# Mutating a nanobody against a DUF1330 protein

The target, a DUF1330 domain-containing protein: MSSILPNDEALRALASNPDESIVVMLNLLKFRGEEGAQAYGRYMKNVSKILEARGARVVYSGKATELLVGDETWDAIILVEYPSRKVFLEMINSPEYQKAHVDREQGLERTVLYAMSSMGEGERFSK

The starting nanobody: EVQLVESGGGVVQPGGSLRLSCVASRIIISKSVMAWYRQTPGNQRDWLATIGTDGKTTYADSVKGRFTVSRDNAKNTVYLQMNSLRPEDTALYYCRDQKSGYWGQGTLVTVSS

A model of the two together, with the target as the first chain:
């Protein structure tokens, strides 16, 4: 399921990023119906222990309700904080995560996974 | 609420060593993942090391081999042993409880000749 996993180019870009600060992973989620939502629930239950063991934490989760602007629909968003990009990479390459990932693949029709750097106070979007 | 108090910072020459301490209260450090970060002015706090509940340690490449994280459960204290210090190690050093997300106040390390 290559559409659910980062490709090799994206993984190399993440690994080569010199930013060692906290990284937040943005997850946009579209479930495969009710059965998909249930499978994703099993994934989250299992992965929460893996996250905790590596010092990661869920900092926000929410169900999408009203689409106010745009035309793409999503079911949920989850923000997960990791101590660093290296810690995230070590987690996704671990045997325990790869075992848990099966339920993620079964749960999702489509997804977006973005690595986010937190903006400091007064930091601007423009270069 | 969780309180973390770092100490052991100071001025040291290049090639020197320092041992930082982080005394925790209102948490049991052996039941939490603890981490060390450092910050220079105008930058984000950079991750240095993590010690897990099982005692497993992980290090940023920039400090691997020079820095060692450890803990003393009886004193509820996490340590960062810093060896072979360089001027670029000059920073404010923080410990963090990864379970709660709380930070200590920081301790300043200055490496200068």
């Amino acid at each position: 399921m290559s559409s659910i996993l980062p490709n090799d180019e994206a993984l190399r870009a993440l690994a080569s990023n010199p930013d060692e600060s906290i990284v937040v992973m943005l997850n946009l989620l579209k479930f495969r119906g009710e059965e998909g939502a249930q499978a994703y629930g099993r994934y989250m239950k299992n992965v929460s222990k893996i996250l905790e063991a590596r010092g990661a934490r869920v900092v926000y989760s929410g169900k999408a309700t009203e689409l106010l602007v745009g035309d793409e629909t999503w079911d949920a968003i989850i923000l997960v904080e990791y101590p660093s990009r290296k810690v995230f990479l070590e987690m996704i390459n671990s045997p325990e995560y790869q075992k848990a990932h099966v339920d993620r693949e079964q749960g999702l029709e489509r997804t977006v996974l973005y690595a986010m750097s937190s903006m400091g106070e007064g930091e601007r979007f423009s270069k | 609420e969780v309180q973390l108090v770092e100490s052991g910072g100071g001025v040291v020459q290049p090639g020197g060593s320092l041992r930082l301490s982080c005394v925790a209260s209102r948490i049991i450090i052996s039941k939490s993942v603890m981490a060390w970060y450092r910050q220079t002015p105008g930058n984000q706090r950079d991750w240095l090391a993590t010690i897990g509940t099982d005692g497993k340690t992980t290090y940023a490449d920039s400090v691997k081999g020079r820095f060692t994280v450890s803990r003393d459960n009886a004193k509820n204290t996490v340590y960062l042993q810093m060896n072979s210090l360089r001027p670029e190690d000059t920073a404010l050093y923080y410990c963090r409880d990864q379970k709660s997300g709380y930070w200590g106040q920081g301790t300043l390390v200055t490496v200068s000749s």

Numbering runs sequentially along each chain, not by an antibody scheme. The target site includes helical residues Glu52 to Arg54, Lys86, Val87 and Glu90; strand residues Ile22, Arg57 and Glu81; and loop residues Asp19 to Ser21, Gly55, Pro83 and Ser84. The nanobody meets it with both its CDR loops and its framework.

All structures and binding effects here come from computation, not experiment. Every mutation is in the nanobody, and each variant is compared with the parent, the best design so far.

## Gly101 to Val

Does this variant lose or gain affinity relative to the parent? It is predicted to lose a great deal. Gly101, in CDR3, only grazes target Arg57, and with valine no reliable complex emerges. Glycine may allow a backbone shape or close approach that a branched side chain prevents.

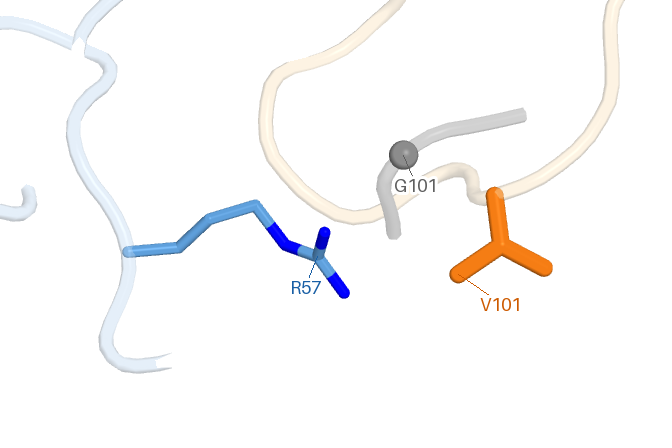
Gly101 to Val overlaid on the parent's pose, with the old residue gray, the new one orange and target Arg57 blue. The close-ups each come from a single predicted structure, whose polar contacts are dashed; some don't hold up in repeat predictions, and the text doesn't count them.

## Val33 to Gln

Does this mutation improve or worsen binding? It sharply worsens predicted binding. Val33, in CDR1, rests against target Gly55, while the glutamine variant finds no convincing placement. A longer side chain probably lacks room against the target backbone.

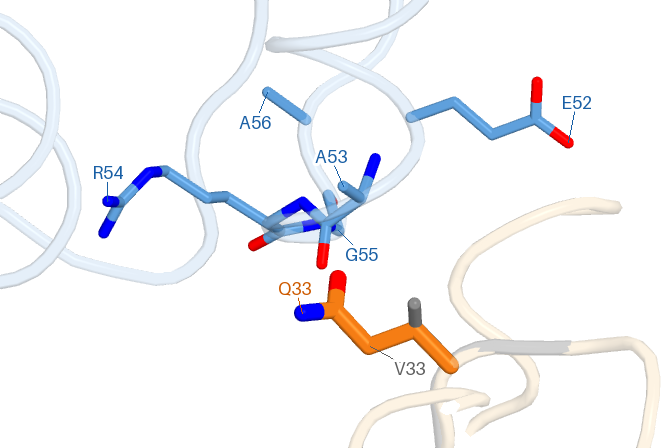
Val33 to Gln overlaid on the parent's pose, near target Glu52 to Ala56.

## Gly101 to Leu

Would this variant bind more weakly or strongly than the parent? Much more weakly, the prediction says. Leucine branches farther from the backbone than valine, yet docking again becomes uncertain. That suggests the trouble near target Arg57 is bulk or the loss of glycine's flexibility.

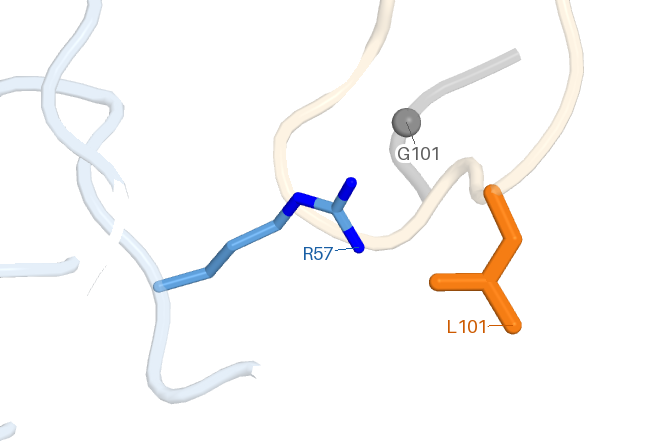
Gly101 to Leu, with target Arg57.

## Tyr59 to Trp and Arg96 to Glu

Does this pair lose or gain affinity? The computed loss is large. In the parent, CDR2's Tyr59 hydrogen-bonds through its backbone to target Lys86, and CDR3's Arg96 forms a salt bridge with target Glu81 despite nearby target Arg57. The variant has no dependable pose. Glutamate could repel Glu81, but the two mutations' effects cannot be separated.

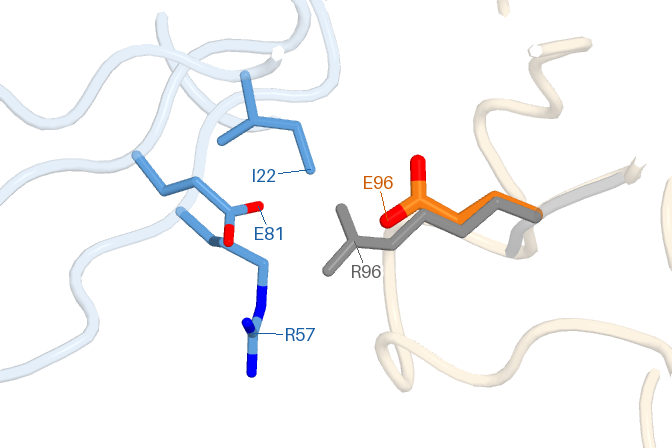
Arg96 to Glu overlaid on the parent's pose, with target Ile22, Arg57 and Glu81.

## Val33 to Leu

Does leucine here improve or worsen binding? It worsens it greatly in the model. Valine's packing on target Gly55 gives way to an unsettled complex. Since greasy leucine fares like polar glutamine, size is the likelier obstacle.

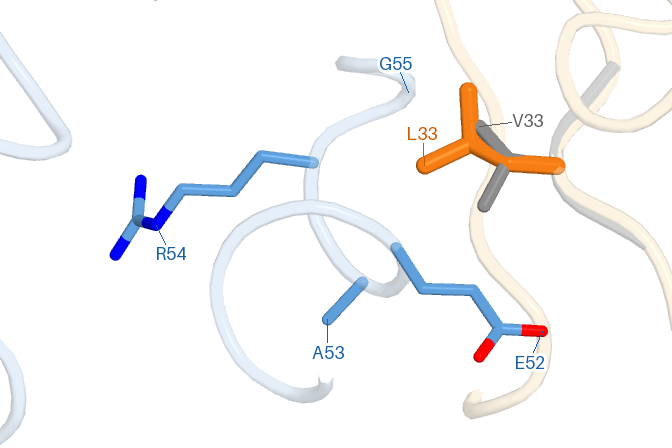
Val33 to Leu, with target Glu52 to Gly55.

## Ile28 to Ser

Would this variant bind more weakly or strongly? More strongly, by prediction, so it becomes the parent. Neither residue at this CDR1 position keeps steady contact with the target. Framework Tyr37 gains packing on target Pro83, but the contacts do not show how serine brings that about.

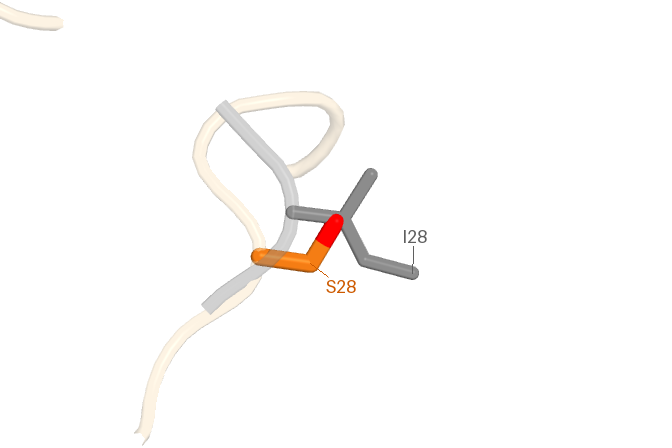
Ile28 to Ser, with no target residue close enough to draw.

## Tyr59 to Leu and Gly101 to Ile

Does this variant lose or gain affinity? It is expected to lose heavily. Tyr59's backbone bond to target Lys86 and Gly101's faint contact with target Arg57 give way to an uncertain pose. Earlier results make position 101 a suspect, leaving the effect of Leu59 unknown.

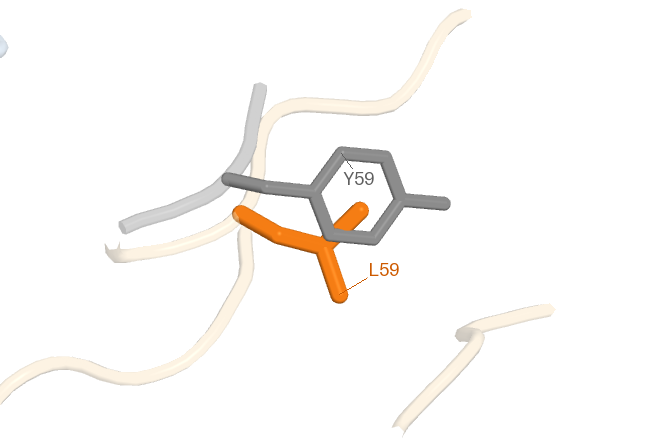
Tyr59 to Leu, with no target residue close enough to draw.

## Val33 to Ala and Gln98 to Met

Does this pair improve or worsen binding? It improves predicted binding, and both mutations enter the parent. Val33 packs on target Ala53 and Gly55, whereas alanine only brushes target Glu52 to Gly55. In CDR3, methionine gives up glutamine's hydrogen bond to the target Gly55 backbone but packs on both Gly55 and Pro83.

In CDR2, Thr53 gains packing and a backbone-to-backbone hydrogen bond with target Ala53, and Asp54 gains a salt bridge to target Arg54. Framework Asp46 also loses its unfavorable closeness to target Asp19. Alanine may let CDR2 approach while methionine covers a nonpolar patch, but neither can be credited alone.

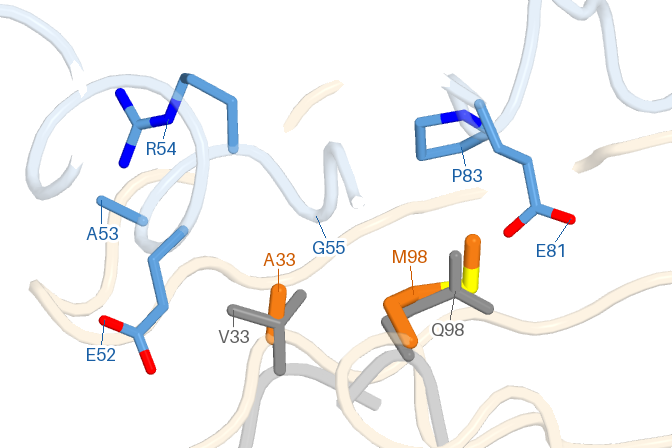
Val33 to Ala and Gln98 to Met, with target Glu52 to Gly55, Glu81 and Pro83.

## Lys99 to Asp

Would this variant bind more weakly or strongly? Far more weakly, as modelled. Lys99, in CDR3, forms a salt bridge with target Glu52, and the aspartate variant has no trustworthy pose. Reversing the charge plausibly turns attraction into repulsion.

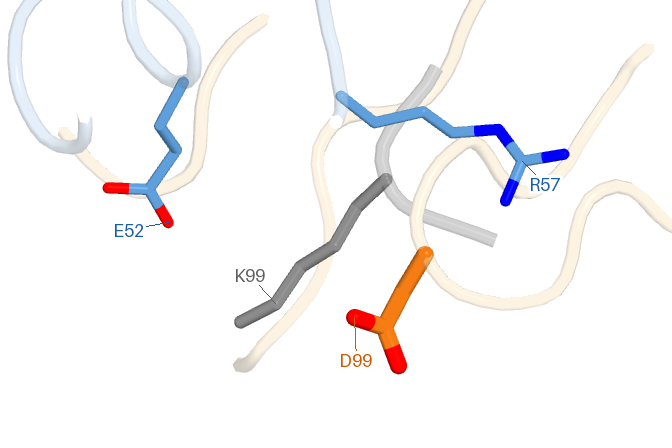
Lys99 to Asp, with target Glu52 and Arg57.

## Arg96 to Leu

Does this variant lose or gain affinity? Predicted affinity falls steeply. In this parent, Arg96 packs on target Ile22 as well as pairing with target Glu81. Leucine removes the like charge beside target Arg57, yet yields no reliable complex, suggesting that the salt bridge outweighs that repulsion.

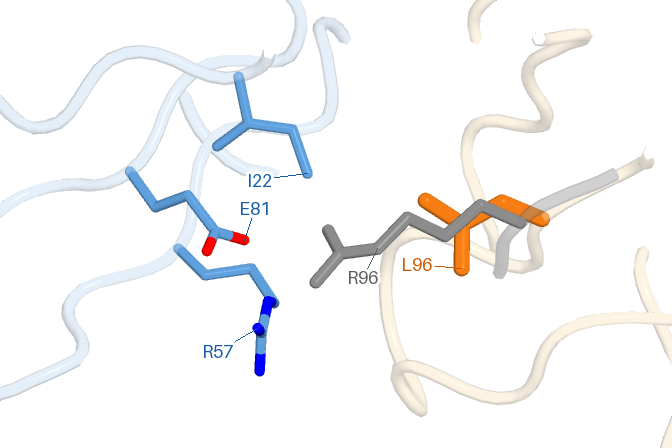
Arg96 to Leu, with target Ile22, Arg57 and Glu81.

## Asp54 to Val

Does this mutation improve or worsen binding? It makes computed binding much worse. The salt bridge to target Arg54 disappears, and valine makes no lasting contact. Thr53 also loses its backbone bond to target Ala53, while framework Gln44 and Asp46 lose their holds on target Asp19 and Glu20, respectively. Such scattered losses suggest a wider shift in the fit.

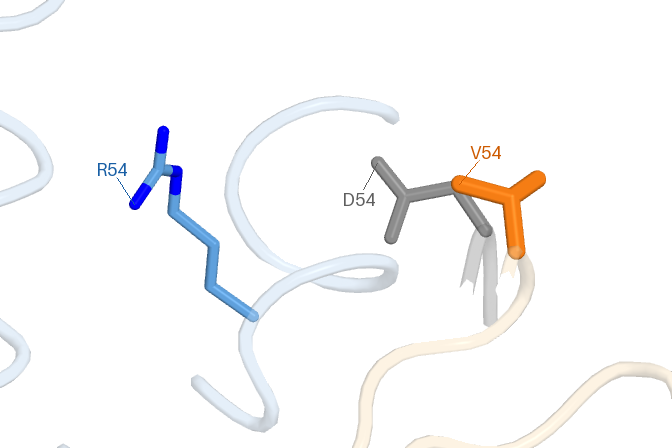
Asp54 to Val, with target Arg54.

## Asp54 to Tyr and Arg96 to Tyr

Would this variant bind more weakly or strongly? It is predicted to be far weaker. Uncharged rings replace the partners of target Arg54 and Glu81, and no convincing pose remains. Either mutation could be responsible.

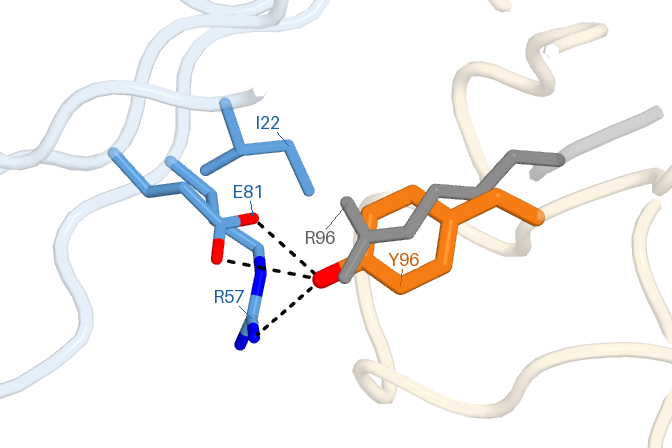
Arg96 to Tyr, with target Ile22, Arg57 and Glu81.

## Thr58 to His

Does this variant lose or gain affinity? Neither, by prediction, so the parent stays. Thr58, in CDR2, hydrogen-bonds to target Glu90, while histidine only skims target Arg54 and Glu90. Thr53's contacts with target Ala53 and Asp54's salt bridge also vanish. These contacts therefore look dispensable, so the lost bridge alone probably does not explain Asp54 to Val.

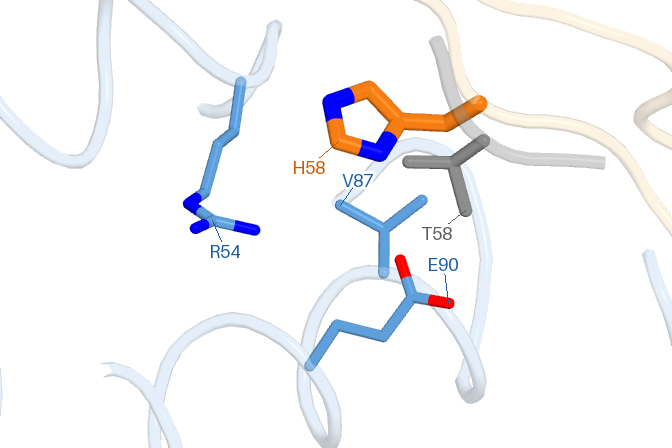
Thr58 to His, with target Arg54, Val87 and Glu90.

## Lys31 to His

Does this mutation improve or worsen binding? It looks neutral in the model and is not kept. Lys31, in CDR1, lightly touches target Glu52, and histidine has no steady contact. Lys99's bridge to Glu52 goes too, hinting that Lys99 to Asp suffers more from the added negative charge than from the missing bridge.

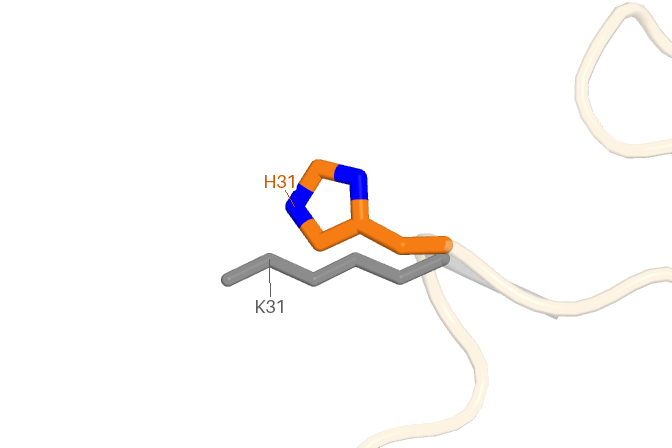
Lys31 to His, with no target residue close enough to draw.

## Thr58 to Ile

Would this variant bind more weakly or strongly? More strongly, as computed, and it becomes the parent. Isoleucine trades the hydrogen bond to target Glu90 for packing on target Lys86 and Glu90, although Lys99 loses its salt bridge. These charged target side chains have nonpolar stems, which isoleucine probably covers better than threonine or histidine.

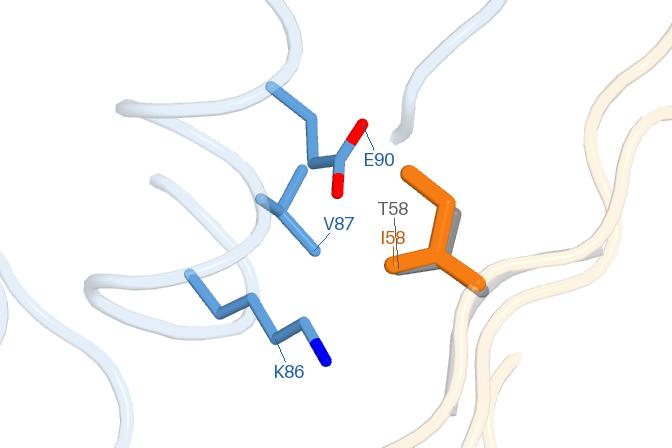
Thr58 to Ile, with target Lys86, Val87 and Glu90.

## Arg96 to Val

Does this variant lose or gain affinity? It suffers a large predicted loss. Arginine reaches target Ile22 and Glu81, whereas the valine variant cannot be placed with confidence. Short, uncharged valine presumably substitutes for neither contact.

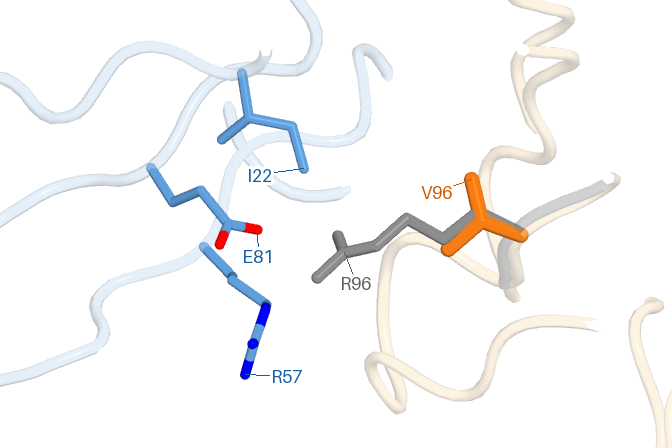
Arg96 to Val overlaid on the parent's pose, with target Ile22, Arg57 and Glu81.

## Arg96 to Tyr

Does tyrosine alone improve or worsen binding? It greatly worsens modelled binding, again leaving no dependable pose. Tyrosine offers bulk and a hydroxyl but cannot form a salt bridge with target Glu81. Every replacement tried here lacks arginine's positive charge, a plausible common cause.

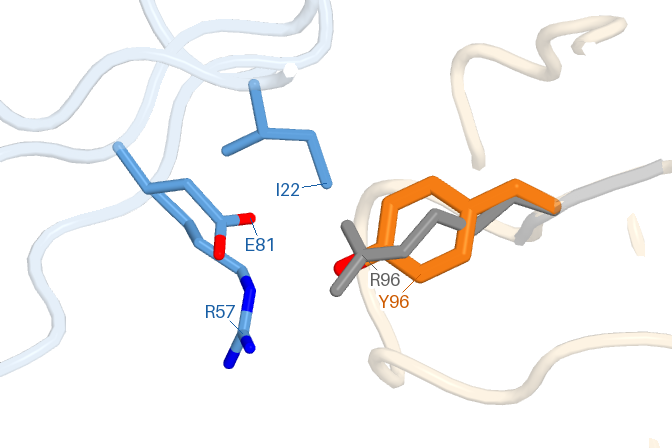
Arg96 to Tyr overlaid on the parent's pose, with target Ile22, Arg57 and Glu81.

## What this target wants

The best design combines Ile28 to Ser, Val33 to Ala, Thr58 to Ile and Gln98 to Met. It has a confident modelled interface and is predicted to bind far better than the starting nanobody.

Its sequence: EVQLVESGGGVVQPGGSLRLSCVASRISISKSAMAWYRQTPGNQRDWLATIGTDGKTIYADSVKGRFTVSRDNAKNTVYLQMNSLRPEDTALYYCRDMKSGYWGQGTLVTVSS

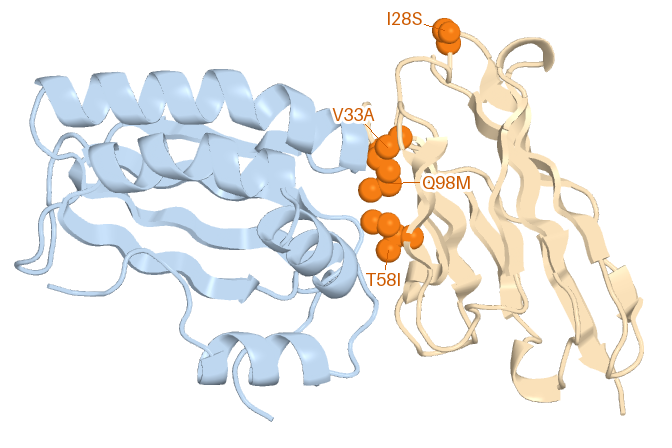
The final complex, with the target pale blue, the nanobody pale orange and the mutated side chains as orange spheres.

Much of the modelled interface rests on framework residues that no variant tests. Tyr37 and Trp103 pack on target Ile22, and Tyr37 also engages target Pro83. Trp47 covers target Pro83, Ser84, Lys86 and Val87 and makes a backbone bond with target Glu20. Gln44 hydrogen-bonds to target Asp19 and Ser21, and Asp61 pairs with target Lys86.

In the nanobody's loops, the predictions favor arginine at 96, facing target Glu81, and glycine at 101. They favor nonpolar isoleucine at 58 against the target helix, and small alanine at 33 together with methionine at 98 over target Gly55 and Pro83. Serine at 28 and aspartate at 54 are also preferred, though neither keeps a steady target contact in the final model. The predictions argue against enlarging positions 33 or 101, removing the positive charge at 96, placing an acid at 99, or putting valine at 54.